# Substitutions in an antibody Fv directed at a TrmB domain protein

The surface covered by this antibody Fv consists mainly of β-strands and adjoining loops, with nonpolar side chains lying among acidic and basic ones. It belongs to the target, a transcription regulator TrmB N-terminal domain-containing protein from Halobacteriales. All structures and binding effects described here are computed, and none is measured.

Target sequence: MNMAENDRERERNEGGEYVQERKPEDALAAMDPGEPYMTSEVANALDWPRRSTYTVLDHLAEDGKIRKKKPEARRVIWIRPE

Starting Fv: VH: QVQLVESGPEMRKPGESLKISCKTSGYSFTDHPIAWVRQLPGKGLQWMGIINPSDGSTRYHPSVQGHVTMSTDSSLTTAYLQWSSLKASDTGIYYCARLLGNKKTGIGARSWGQGTLVTVSS VL: DIQLTQSPDSLAVSLGERATINCKSSQSLYDSSRGVSLLAWYQHKSGQPPKLLFFWASFRASGVSDRFSGSGSGTDFTLTIDNLQAEDVALYYCQHILGKPYNFGQGTKLEIK

Predicted complex (target, then binder):
Amino acid sequence: MNMAENDRERERNEGGEYVQERKPEDALAAMDPGEPYMTSEVANALDWPRRSTYTVLDHLAEDGKIRKKKPEARRVIWIRPE
Amino acid sequence: QVQLVESGPEMRKPGESLKISCKTSGYSFTDHPIAWVRQLPGKGLQWMGIINPSDGSTRYHPSVQGHVTMSTDSSLTTAYLQWSSLKASDTGIYYCARLLGNKKTGIGARSWGQGTLVTVSS
Amino acid sequence: DIQLTQSPDSLAVSLGERATINCKSSQSLYDSSRGVSLLAWYQHKSGQPPKLLFFWASFRASGVSDRFSGSGSGTDFTLTIDNLQAEDVALYYCQHILGKPYNFGQGTKLEIK
């Protein structure tokens, strides 16, 4: 197991504790194919902070795993393809 | 593979009763409401109502309120539409459709039954 | 209750040309919590169930050709079919999903000229 690499890249929360890694596949699994989601809906399903959830979803969209749509300037809708 | 399979065509006379079915598969039956939509001869699609399998709650379009009854059987993952007394004006094609639950609302119906032809004539 | 009025009731368009179908709602379908309008479009061919084309006015459903597009918000909505093909001959309906009853528009019949 490659424990050294993981230890050096761990995030800390407000209390200085290491944060468990948030995996993109968990975000995908929380989304039903063809269904639209707001960032807050995915975050609530995973019990993740909204900002961290956005970052994971945005990365998934950049990789082509989900679609990112902006119906308004300040609204983002994420859609997992069928 | 969400599927909705409706019961076959029906021929009836006015005043007779009828219960048609919509057997579902490929999803959690109680997580999604079922809508009934009909097309009468020479008319467009008409939303008839919706039933929530989780608690049995219903909402009917005013034009069919009191004339039809929607129900479900969760053990059979089946929705029903029934009339106690058919009218000739009930002749048409009846579709069941799966709607999304209230957590992911406003999308409309992605999955549909194939339609049941109901013919009511003397 | 919210009423949807489509226009035209029927139209004929030459193969390869653009078809445009409008839907007007008696009240706004805008959902401020999501920033979208709760309007769906369906294609209905004889002998088949309706097929969802768009939800939230402009969000393409899976398996729908990129020749189709949906636009508009609030009360005025448009379905556009570019490069019309023979298989596009059908009835087209808008439906709102804002508040029950979830009424359909009266439908628009699309034919090849």
């Amino acid at each position: 197991m490659n424990m050294a690499e993981n230890d050096r890249e761990r995030e800390r929360n407000e209390g200085g504790e290491y944060v468990q890694e948030r995996k993109p596949e968990d975000a995908l699994a929380a989304m039903d194919p063809g269904e639209p989601y707001m960032t807050s809906e995915v975050a609530n399903a995973l019990d993740w902070p909204r900002r961290s959830t956005y970052t994971v979803l945005d990365h998934l969209a950049e990789d082509g795993k989900i679609r990112k749509k902006k119906p308004e300037a300040r609204r983002v809708i994420w859609i997992r393809p069928e | 593979q969400v599927q909705l399979v409706e019961s076959g065509p029906e021929m009836r006379k006015p005043g007779e009763s009828l219960k048609i079915s919509c057997k579902t598969s490929g999803y959690s039956f109680t997580d999604h409401p079922i809508a009934w939509v009909r097309q009468l001869p020479g008319k467009g699609l008409q939303w008839m109502g919706i039933i929530n399998p989780s608690d049995g709650s219903t909402r009917y379009h005013p034009s069919v309120q009191g004339h039809v009854t929607m129900s479900t059987d969760s053990s059979l993952t089946t929705a029903y539409l029934q009339w106690s007394s058919l009218k000739a004006s009930d002749t048409g094609i009846y579709y069941c459709a799966r709607l999304l639950g209230n957590k992911k609302t406003g999308i409309g119906a992605r999955s549909w039954g194939q339609g049941t032809l109901v013919t009511v004539s003397s | 209750d919210i009423q949807l009025t489509q226009s035209p009731d029927s139209l004929a368009v030459s193969l390869g040309e653009r078809a445009t179908i409008n839907c007007k709602s008696s009240q706004s379908l805008y959902d401020s919590s999501r920033g979208v309008s709760l309007l769906a479009w369906y294609q209905h061919k004889s002998g088949q169930p309706p097929k969802l084309l768009f939800f939230w006015a402009s969000f393409r459903a899976s398996g729908v050709s990129d020749r189709f597009s949906g636009s508009g918000s609030g009360t005025d909505f448009t379905l556009t079919i570019d490069n019309l093909q023979a298989e596009d001959v059908a009835l087209y309906y808008c439906q709102h999903i804002l508040g029950k009853p979830y009424n359909f528009g009266q439908g628009t019949k699309l034919e090849i000229k």

Numbering is sequential along each chain rather than following an antibody scheme. Binder residues carry the prefix VH or VL, and unprefixed residues belong to the target.

In the starting model, CDR-H3 contacts the target from Gly34 to Tyr37 and at Glu82. CDR-L1 reaches Met38, Glu41, Pro71, Glu72 and Arg75, while CDR-L2 lies against Pro36, Lys69, Ile77, Ile79 and Glu82. Each mutant is made from the best design so far and compared with it.

## 1. VH N102K/K104T

With VH N102K/K104T, predicted binding improves. Both substitutions lie in CDR-H3. VH Asn102 has no stable contact, whereas the lysine replacing it grazes Asp32 and Glu35. VH Lys104 rests against Tyr37, and the threonine gives up that contact. Moving the positive charge toward two acidic residues may account for the gain, although the new contacts are faint. Both substitutions are carried forward.

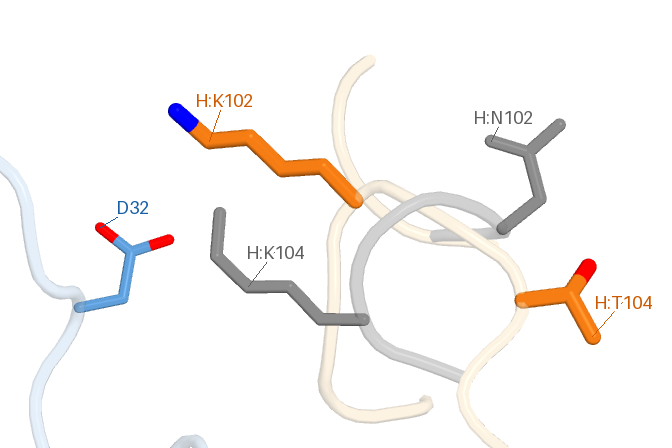
VH N102K/K104T near target Asp32, with the old binder laid onto the new pose; old side chains are gray, new ones orange and target residues blue. Only one of the repeated predictions is pictured each time, with dashes for its possible hydrogen bonds; the text follows the consensus of the predictions, so the two can differ.

## 2. VH R110V/VL S33K

Versus the best design so far, VH R110V/VL S33K is predicted to bind far worse. The mutant cannot be placed reliably on the target. Before substitution, VH Arg110 in CDR-H3 forms a salt bridge with Glu82, which a short, uncharged valine cannot reproduce. VL Ser33 in CDR-L1 makes a backbone hydrogen bond to Arg75, which lysine could in principle retain. The lost charge pair is therefore the likelier cause. Neither substitution is kept.

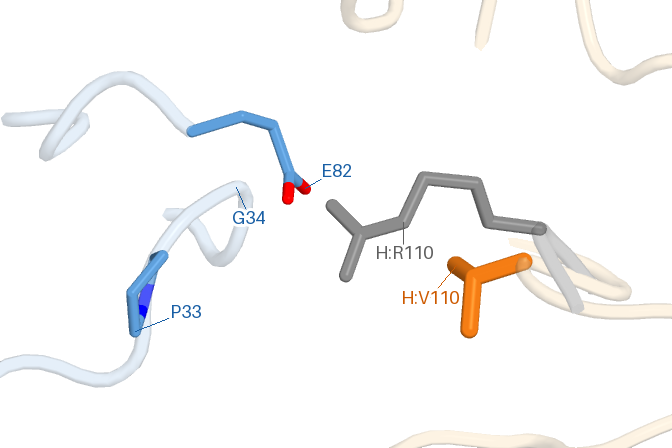
VH R110V laid onto the earlier design's pose, with target Pro33, Gly34 and Glu82.

## 3. VH G101R/VL R34K

The predicted effect of VH G101R/VL R34K is a large decrease in binding. No dependable pose emerges. VH Gly101 in CDR-H3 makes a backbone hydrogen bond to Glu35, and arginine may crowd this close approach. VL Arg34 in CDR-L1 lies against Met38 and pairs with Glu41. Lysine preserves its charge but lacks the flat guanidinium group, so it may cover the methionine less well. The pair is discarded.

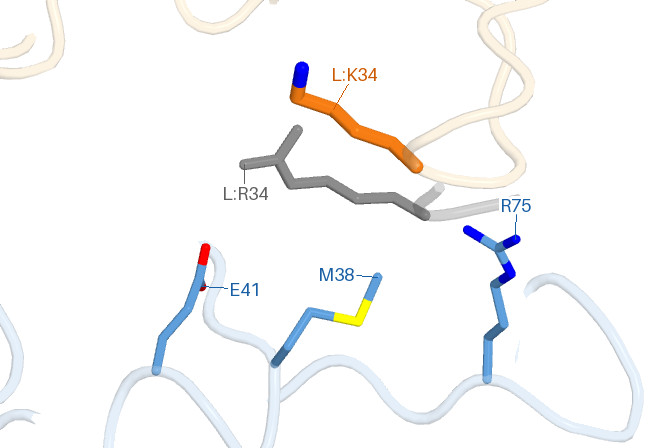
VL R34K beside target Met38, Glu41 and Arg75.

## 4. VH K102D/VL S37N

The VH K102D/VL S37N mutant shows greatly reduced predicted binding. Its position on the target is uncertain. Aspartate reverses the charge of VH Lys102, which sits near Asp32 and Glu35, so repulsion is a plausible explanation. VL Ser37 in CDR-L1 has no persistent target contact, though asparagine could disturb the loop indirectly. Both changes are dropped.

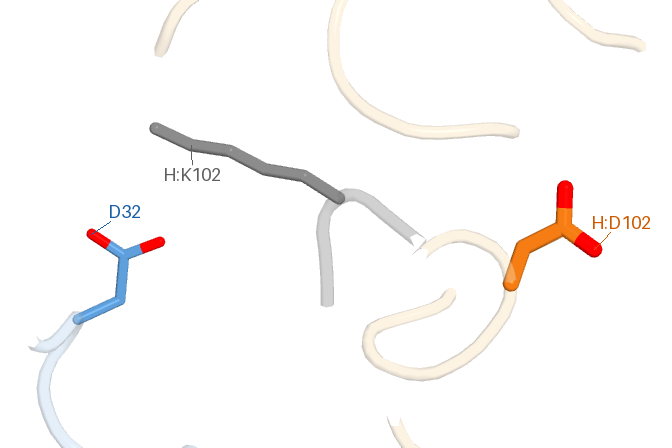
VH K102D laid onto the earlier design's pose, with target Asp32.

## 5. VH H32R/VL F59L

Set against the best design so far, VH H32R/VL F59L is predicted to be a much weaker binder. The modelling yields no trustworthy complex. VH His32 in CDR-H1 only brushes Glu35, while VL Phe59 in CDR-L2 covers Lys69, Ile77 and Ile79. Leucine remains hydrophobic but may lack the breadth to span this patch. Arginine might be expected to suit a nearby glutamate, but its separate effect is unknown. The mutant is set aside.

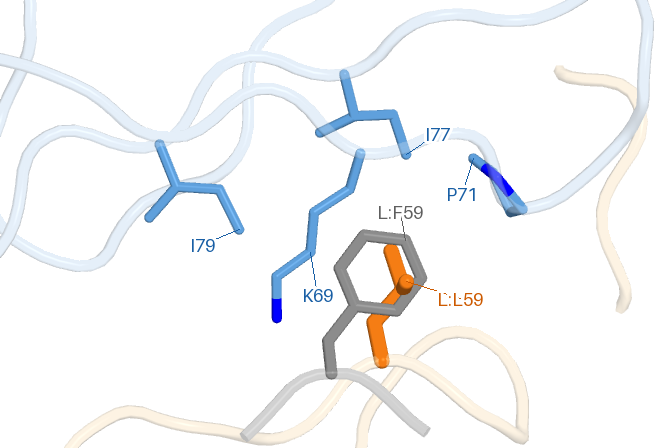
VL F59L with target Lys69, Pro71, Ile77 and Ile79.

## 6. VH L100F/VL F59T

With VH L100F/VL F59T, predicted binding suffers severely. Again there is no reliable pose. VH Leu100 in CDR-H3 leans on Glu35, where a rigid ring may fit poorly. Threonine at VL 59 is small and partly polar, and would probably leave much of the Ile77 and Ile79 surface uncovered. Neither substitution is retained.

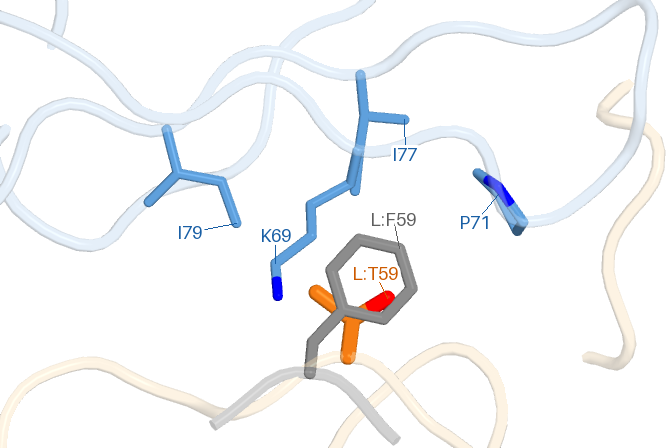
VL F59T with target Lys69, Pro71, Ile77 and Ile79.

## 7. VH I107L/VL F59G

Versus the best design so far, VH I107L/VL F59G binds far worse in the prediction. Its binding mode is unresolved. VH Ile107 in CDR-H3 sits against Pro36, and leucine changes the branching while preserving size and hydrophobicity. Glycine removes the VL Phe59 side chain entirely. Three different pairs lacking this ring now fare badly, which suggests that it matters, although none isolates it. The best design so far stands.

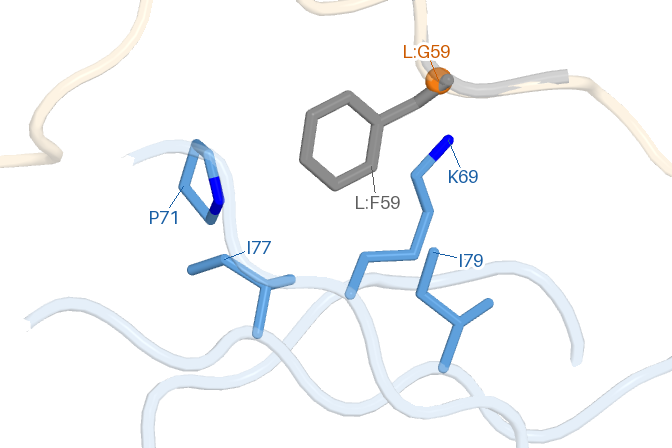
VL F59G laid onto the earlier design's pose, with target Lys69, Pro71, Ile77 and Ile79.

## 8. VL G35V/S58D

For VL G35V/S58D, the computed change in binding is a steep decrease. The mutant has no well-defined placement. VL Gly35 in CDR-L1 lightly touches Pro71, Glu72 and Arg75, and valine may crowd them or restrict the loop's backbone. VL Ser58 in CDR-L2 makes a backbone hydrogen bond to Lys69. Aspartate could complement that lysine, so the contacts do not show why it would be harmful. Both substitutions are discarded.

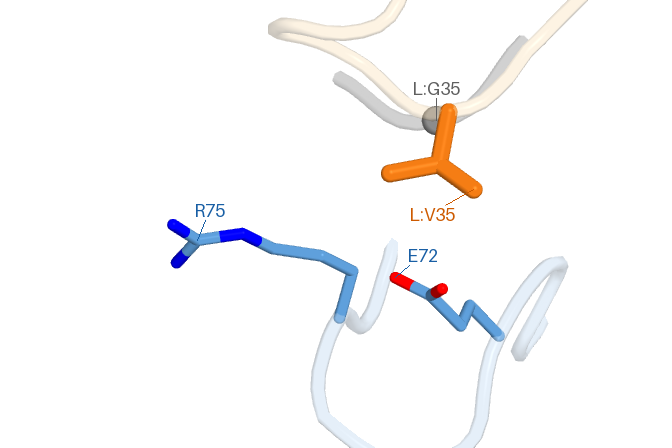
VL G35V beside target Glu72 and Arg75.

## 9. VH K102D/VL F59R

The VH K102D/VL F59R mutant shows reduced predicted binding. It also adopts a different pose. VH Asp102 makes no lasting contact, losing the light touch of the lysine on Asp32 and Glu35. VL Arg59 leaves the Lys69, Ile77 and Ile79 patch and forms a salt bridge with Asp26. A positive side chain probably suits that patch poorly, and the new charge pair does not appear to compensate. The mutant is not carried forward.

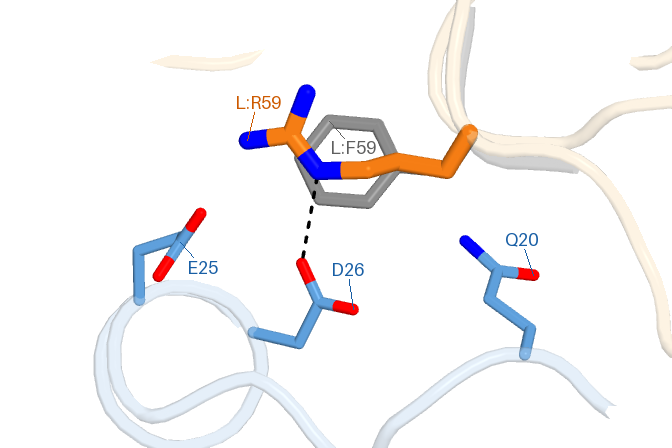
VL F59R with target Gln20, Glu25 and Asp26, with the old binder laid onto the new pose.

## 10. VL F55W/R60N

Set against the best design so far, VL F55W/R60N is predicted to be a stronger binder. At framework position VL 55, phenylalanine contacts Pro36, and the larger tryptophan reaches Ile79 as well. In CDR-L2, VL Arg60 has no stable contact, whereas asparagine hydrogen-bonds to Arg67 and Lys69. A neutral amide plausibly suits these basic residues better than another positive charge does.

Elsewhere, VL Arg34 gains a backbone hydrogen bond to Arg75. VH Leu100 loses its contact with Glu35, as do VL Ser58 with Lys69 and VL Ser62 with Glu82. The gain cannot be assigned to either substitution alone, and both are carried forward.

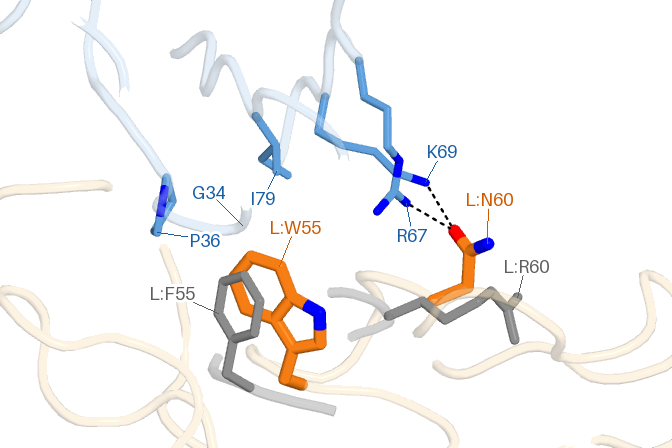
VL F55W/R60N with target Gly34, Pro36, Arg67, Lys69 and Ile79.

## 11. VH K102N/VL R34D

With VH K102N/VL R34D, predicted binding falls sharply. No convincing pose is found. In the best design so far, VH Lys102 now forms a salt bridge with Asp32 and a backbone hydrogen bond to Glu35. VL Arg34 lies against Met38 and Ile77 while pairing with Glu41. Asparagine cannot maintain the first salt bridge, and aspartate would bring a like charge toward Glu41 while offering little nonpolar surface. Both changes are dropped.

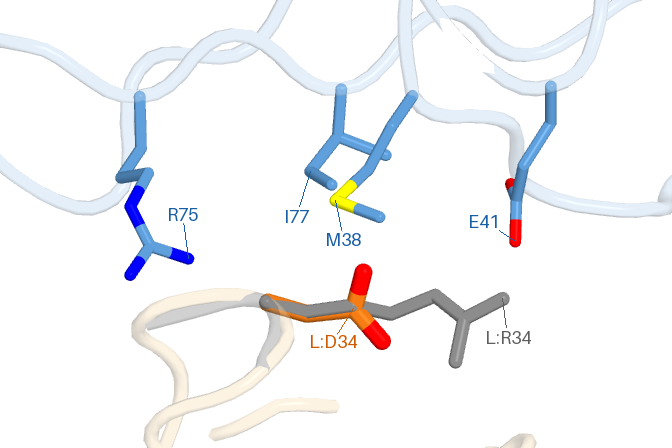
VL R34D laid onto the earlier design's pose, with target Met38, Glu41, Arg75 and Ile77.

## 12. VH T104N/VL R34Y

Versus the best design so far, VH T104N/VL R34Y is predicted to bind about equally well. VH Thr104, which at this stage hydrogen-bonds to Glu35 and touches Pro36, gives way to an asparagine with no stable contact. VL Tyr34 keeps the contacts with Met38, Ile77 and Arg75 and replaces the Glu41 salt bridge with a hydrogen bond.

VH Lys103 gains a salt bridge with Glu41 and a contact with Tyr37, while VL Asn60 loses its bond to Lys69. Gains and losses may cancel, and VL 34 does not seem to require a positive charge. The best design so far is unchanged.

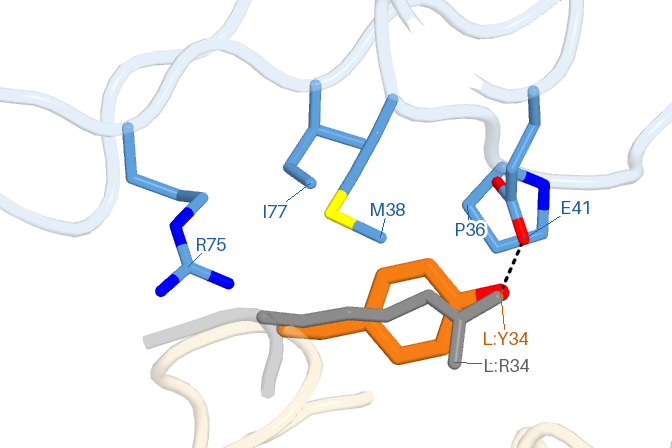
VL R34Y with target Pro36, Met38, Glu41, Arg75 and Ile77.

## 13. VL S33K/R34W

The predicted change in binding for VL S33K/R34W is an increase. VL Lys33 keeps the backbone hydrogen bond to Arg75 and adds a contact with Met38. VL Trp34 gives up the Glu41 salt bridge but retains Met38, Ile77 and Arg75, and extends onto Pro36 and Tyr37. Elsewhere, VH Arg110 gains packing against Glu82 and VL Phe59 loses a contact with Pro71.

Broader nonpolar coverage plausibly outweighs the lost charge pair. The presence of S33K here also points to VH R110V as the main liability in mutant 2, although the backgrounds differ. Both substitutions are carried forward.

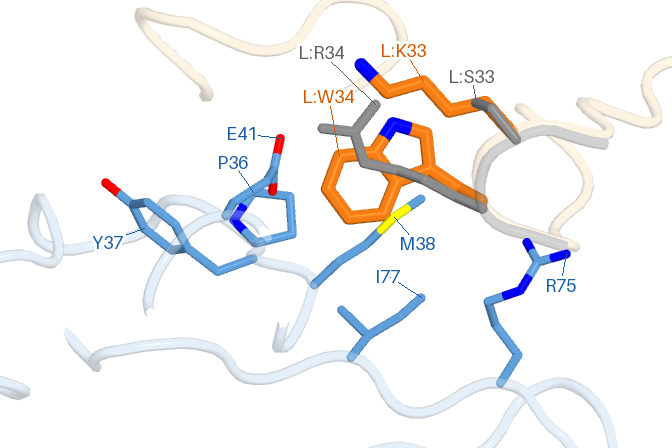
VL S33K/R34W with target Pro36, Tyr37, Met38, Glu41, Arg75 and Ile77.

## 14. VH K102N/VL W34K

The VH K102N/VL W34K mutant shows much weaker predicted binding. VH Asn102 loses the Asp32 salt bridge and only skims Glu35. VL Lys34 pairs with Glu41 but gives up the tryptophan's packing and its backbone bond to Arg75, and VL Lys33 slips off Met38. VH Lys103 takes over the pairing with Asp32, so the lost packing may be the greater cost. Neither substitution is kept.

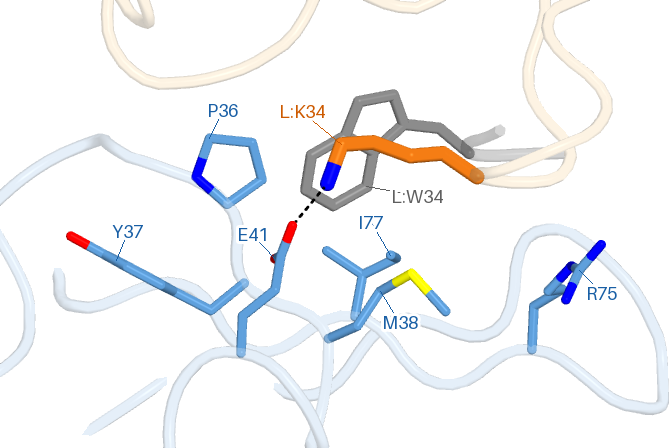
VL W34K with target Pro36, Tyr37, Met38, Glu41, Arg75 and Ile77.

## 15. VL Y30H/W55F

Set against the best design so far, VL Y30H/W55F is predicted to be a far weaker binder. VL Tyr30 in CDR-L1 hydrogen-bonds to Glu72, which the shorter histidine scarcely reaches. VL Phe55 retains Ile79 but loses the contact that tryptophan makes with Pro36. Both side chains may be too small to maintain these interactions. The pair is discarded.

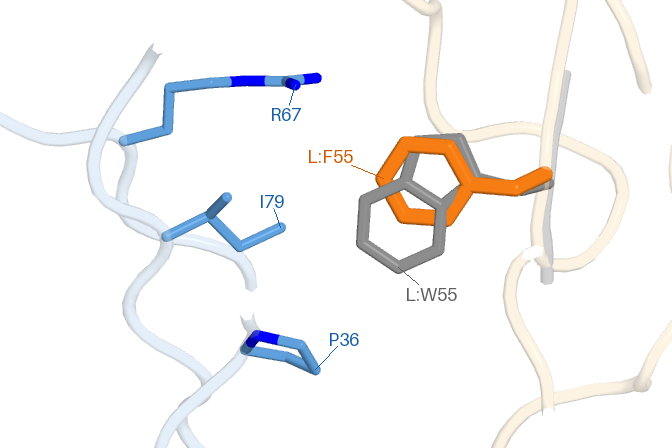
VL W55F with target Pro36, Arg67 and Ile79.

## The final design and what the target favors

The best design overall is mutant 13, which carries VH N102K/K104T and VL S33K/R34W/F55W/R60N. It is predicted to bind far better than the starting Fv, with moderate confidence in the modelled interface.

Final Fv: VH: QVQLVESGPEMRKPGESLKISCKTSGYSFTDHPIAWVRQLPGKGLQWMGIINPSDGSTRYHPSVQGHVTMSTDSSLTTAYLQWSSLKASDTGIYYCARLLGKKTTGIGARSWGQGTLVTVSS VL: DIQLTQSPDSLAVSLGERATINCKSSQSLYDSKWGVSLLAWYQHKSGQPPKLLFWWASFNASGVSDRFSGSGSGTDFTLTIDNLQAEDVALYYCQHILGKPYNFGQGTKLEIK

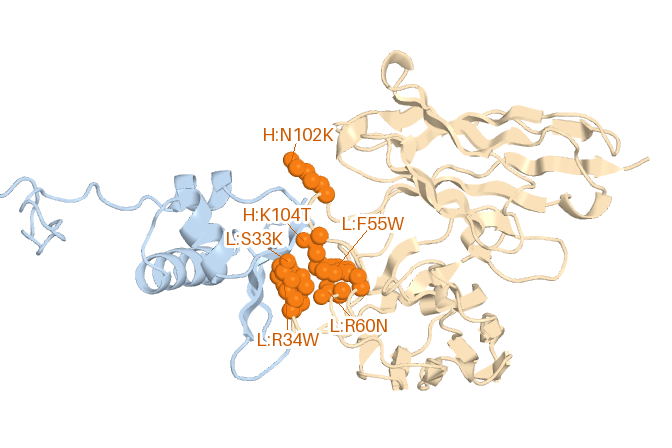
The whole final complex, with the target in pale blue, the binder in pale orange and side chains that differ from the start as orange spheres.

Because every mutant combines two substitutions, preferences at single positions remain inferences. The predictions favor broad aromatic side chains over the nonpolar center of the site. VL Trp34 covers Pro36, Tyr37, Met38 and Ile77, while VL Trp55, Trp56 and Phe59 together cover Pro36, Lys69, Ile77 and Ile79. VH Thr104 and Ile107 add to the packing on Pro36.

At the acidic positions, the predictions favor positive charges from CDR-H3: VH Lys102 at Asp32, VH Lys103 at Glu41, and VH Arg98 and Arg110 at Glu82. Neutral hydrogen-bonding side chains suit other edge positions, with VL Tyr30 at Glu72 and VL Asn60 at Arg67. VL 32 to 34 hold Arg75 through backbone hydrogen bonds.

The predictions disfavor mutants that remove the ring at VL 59, the positive charge at VH 102 or 110, or the glycine at VH 101 or VL 35. They also disfavor those with lysine or aspartate at VL 34, or smaller rings at VL 30 and 55 together. On this surface, a new salt bridge is not predicted to make up for lost aromatic packing.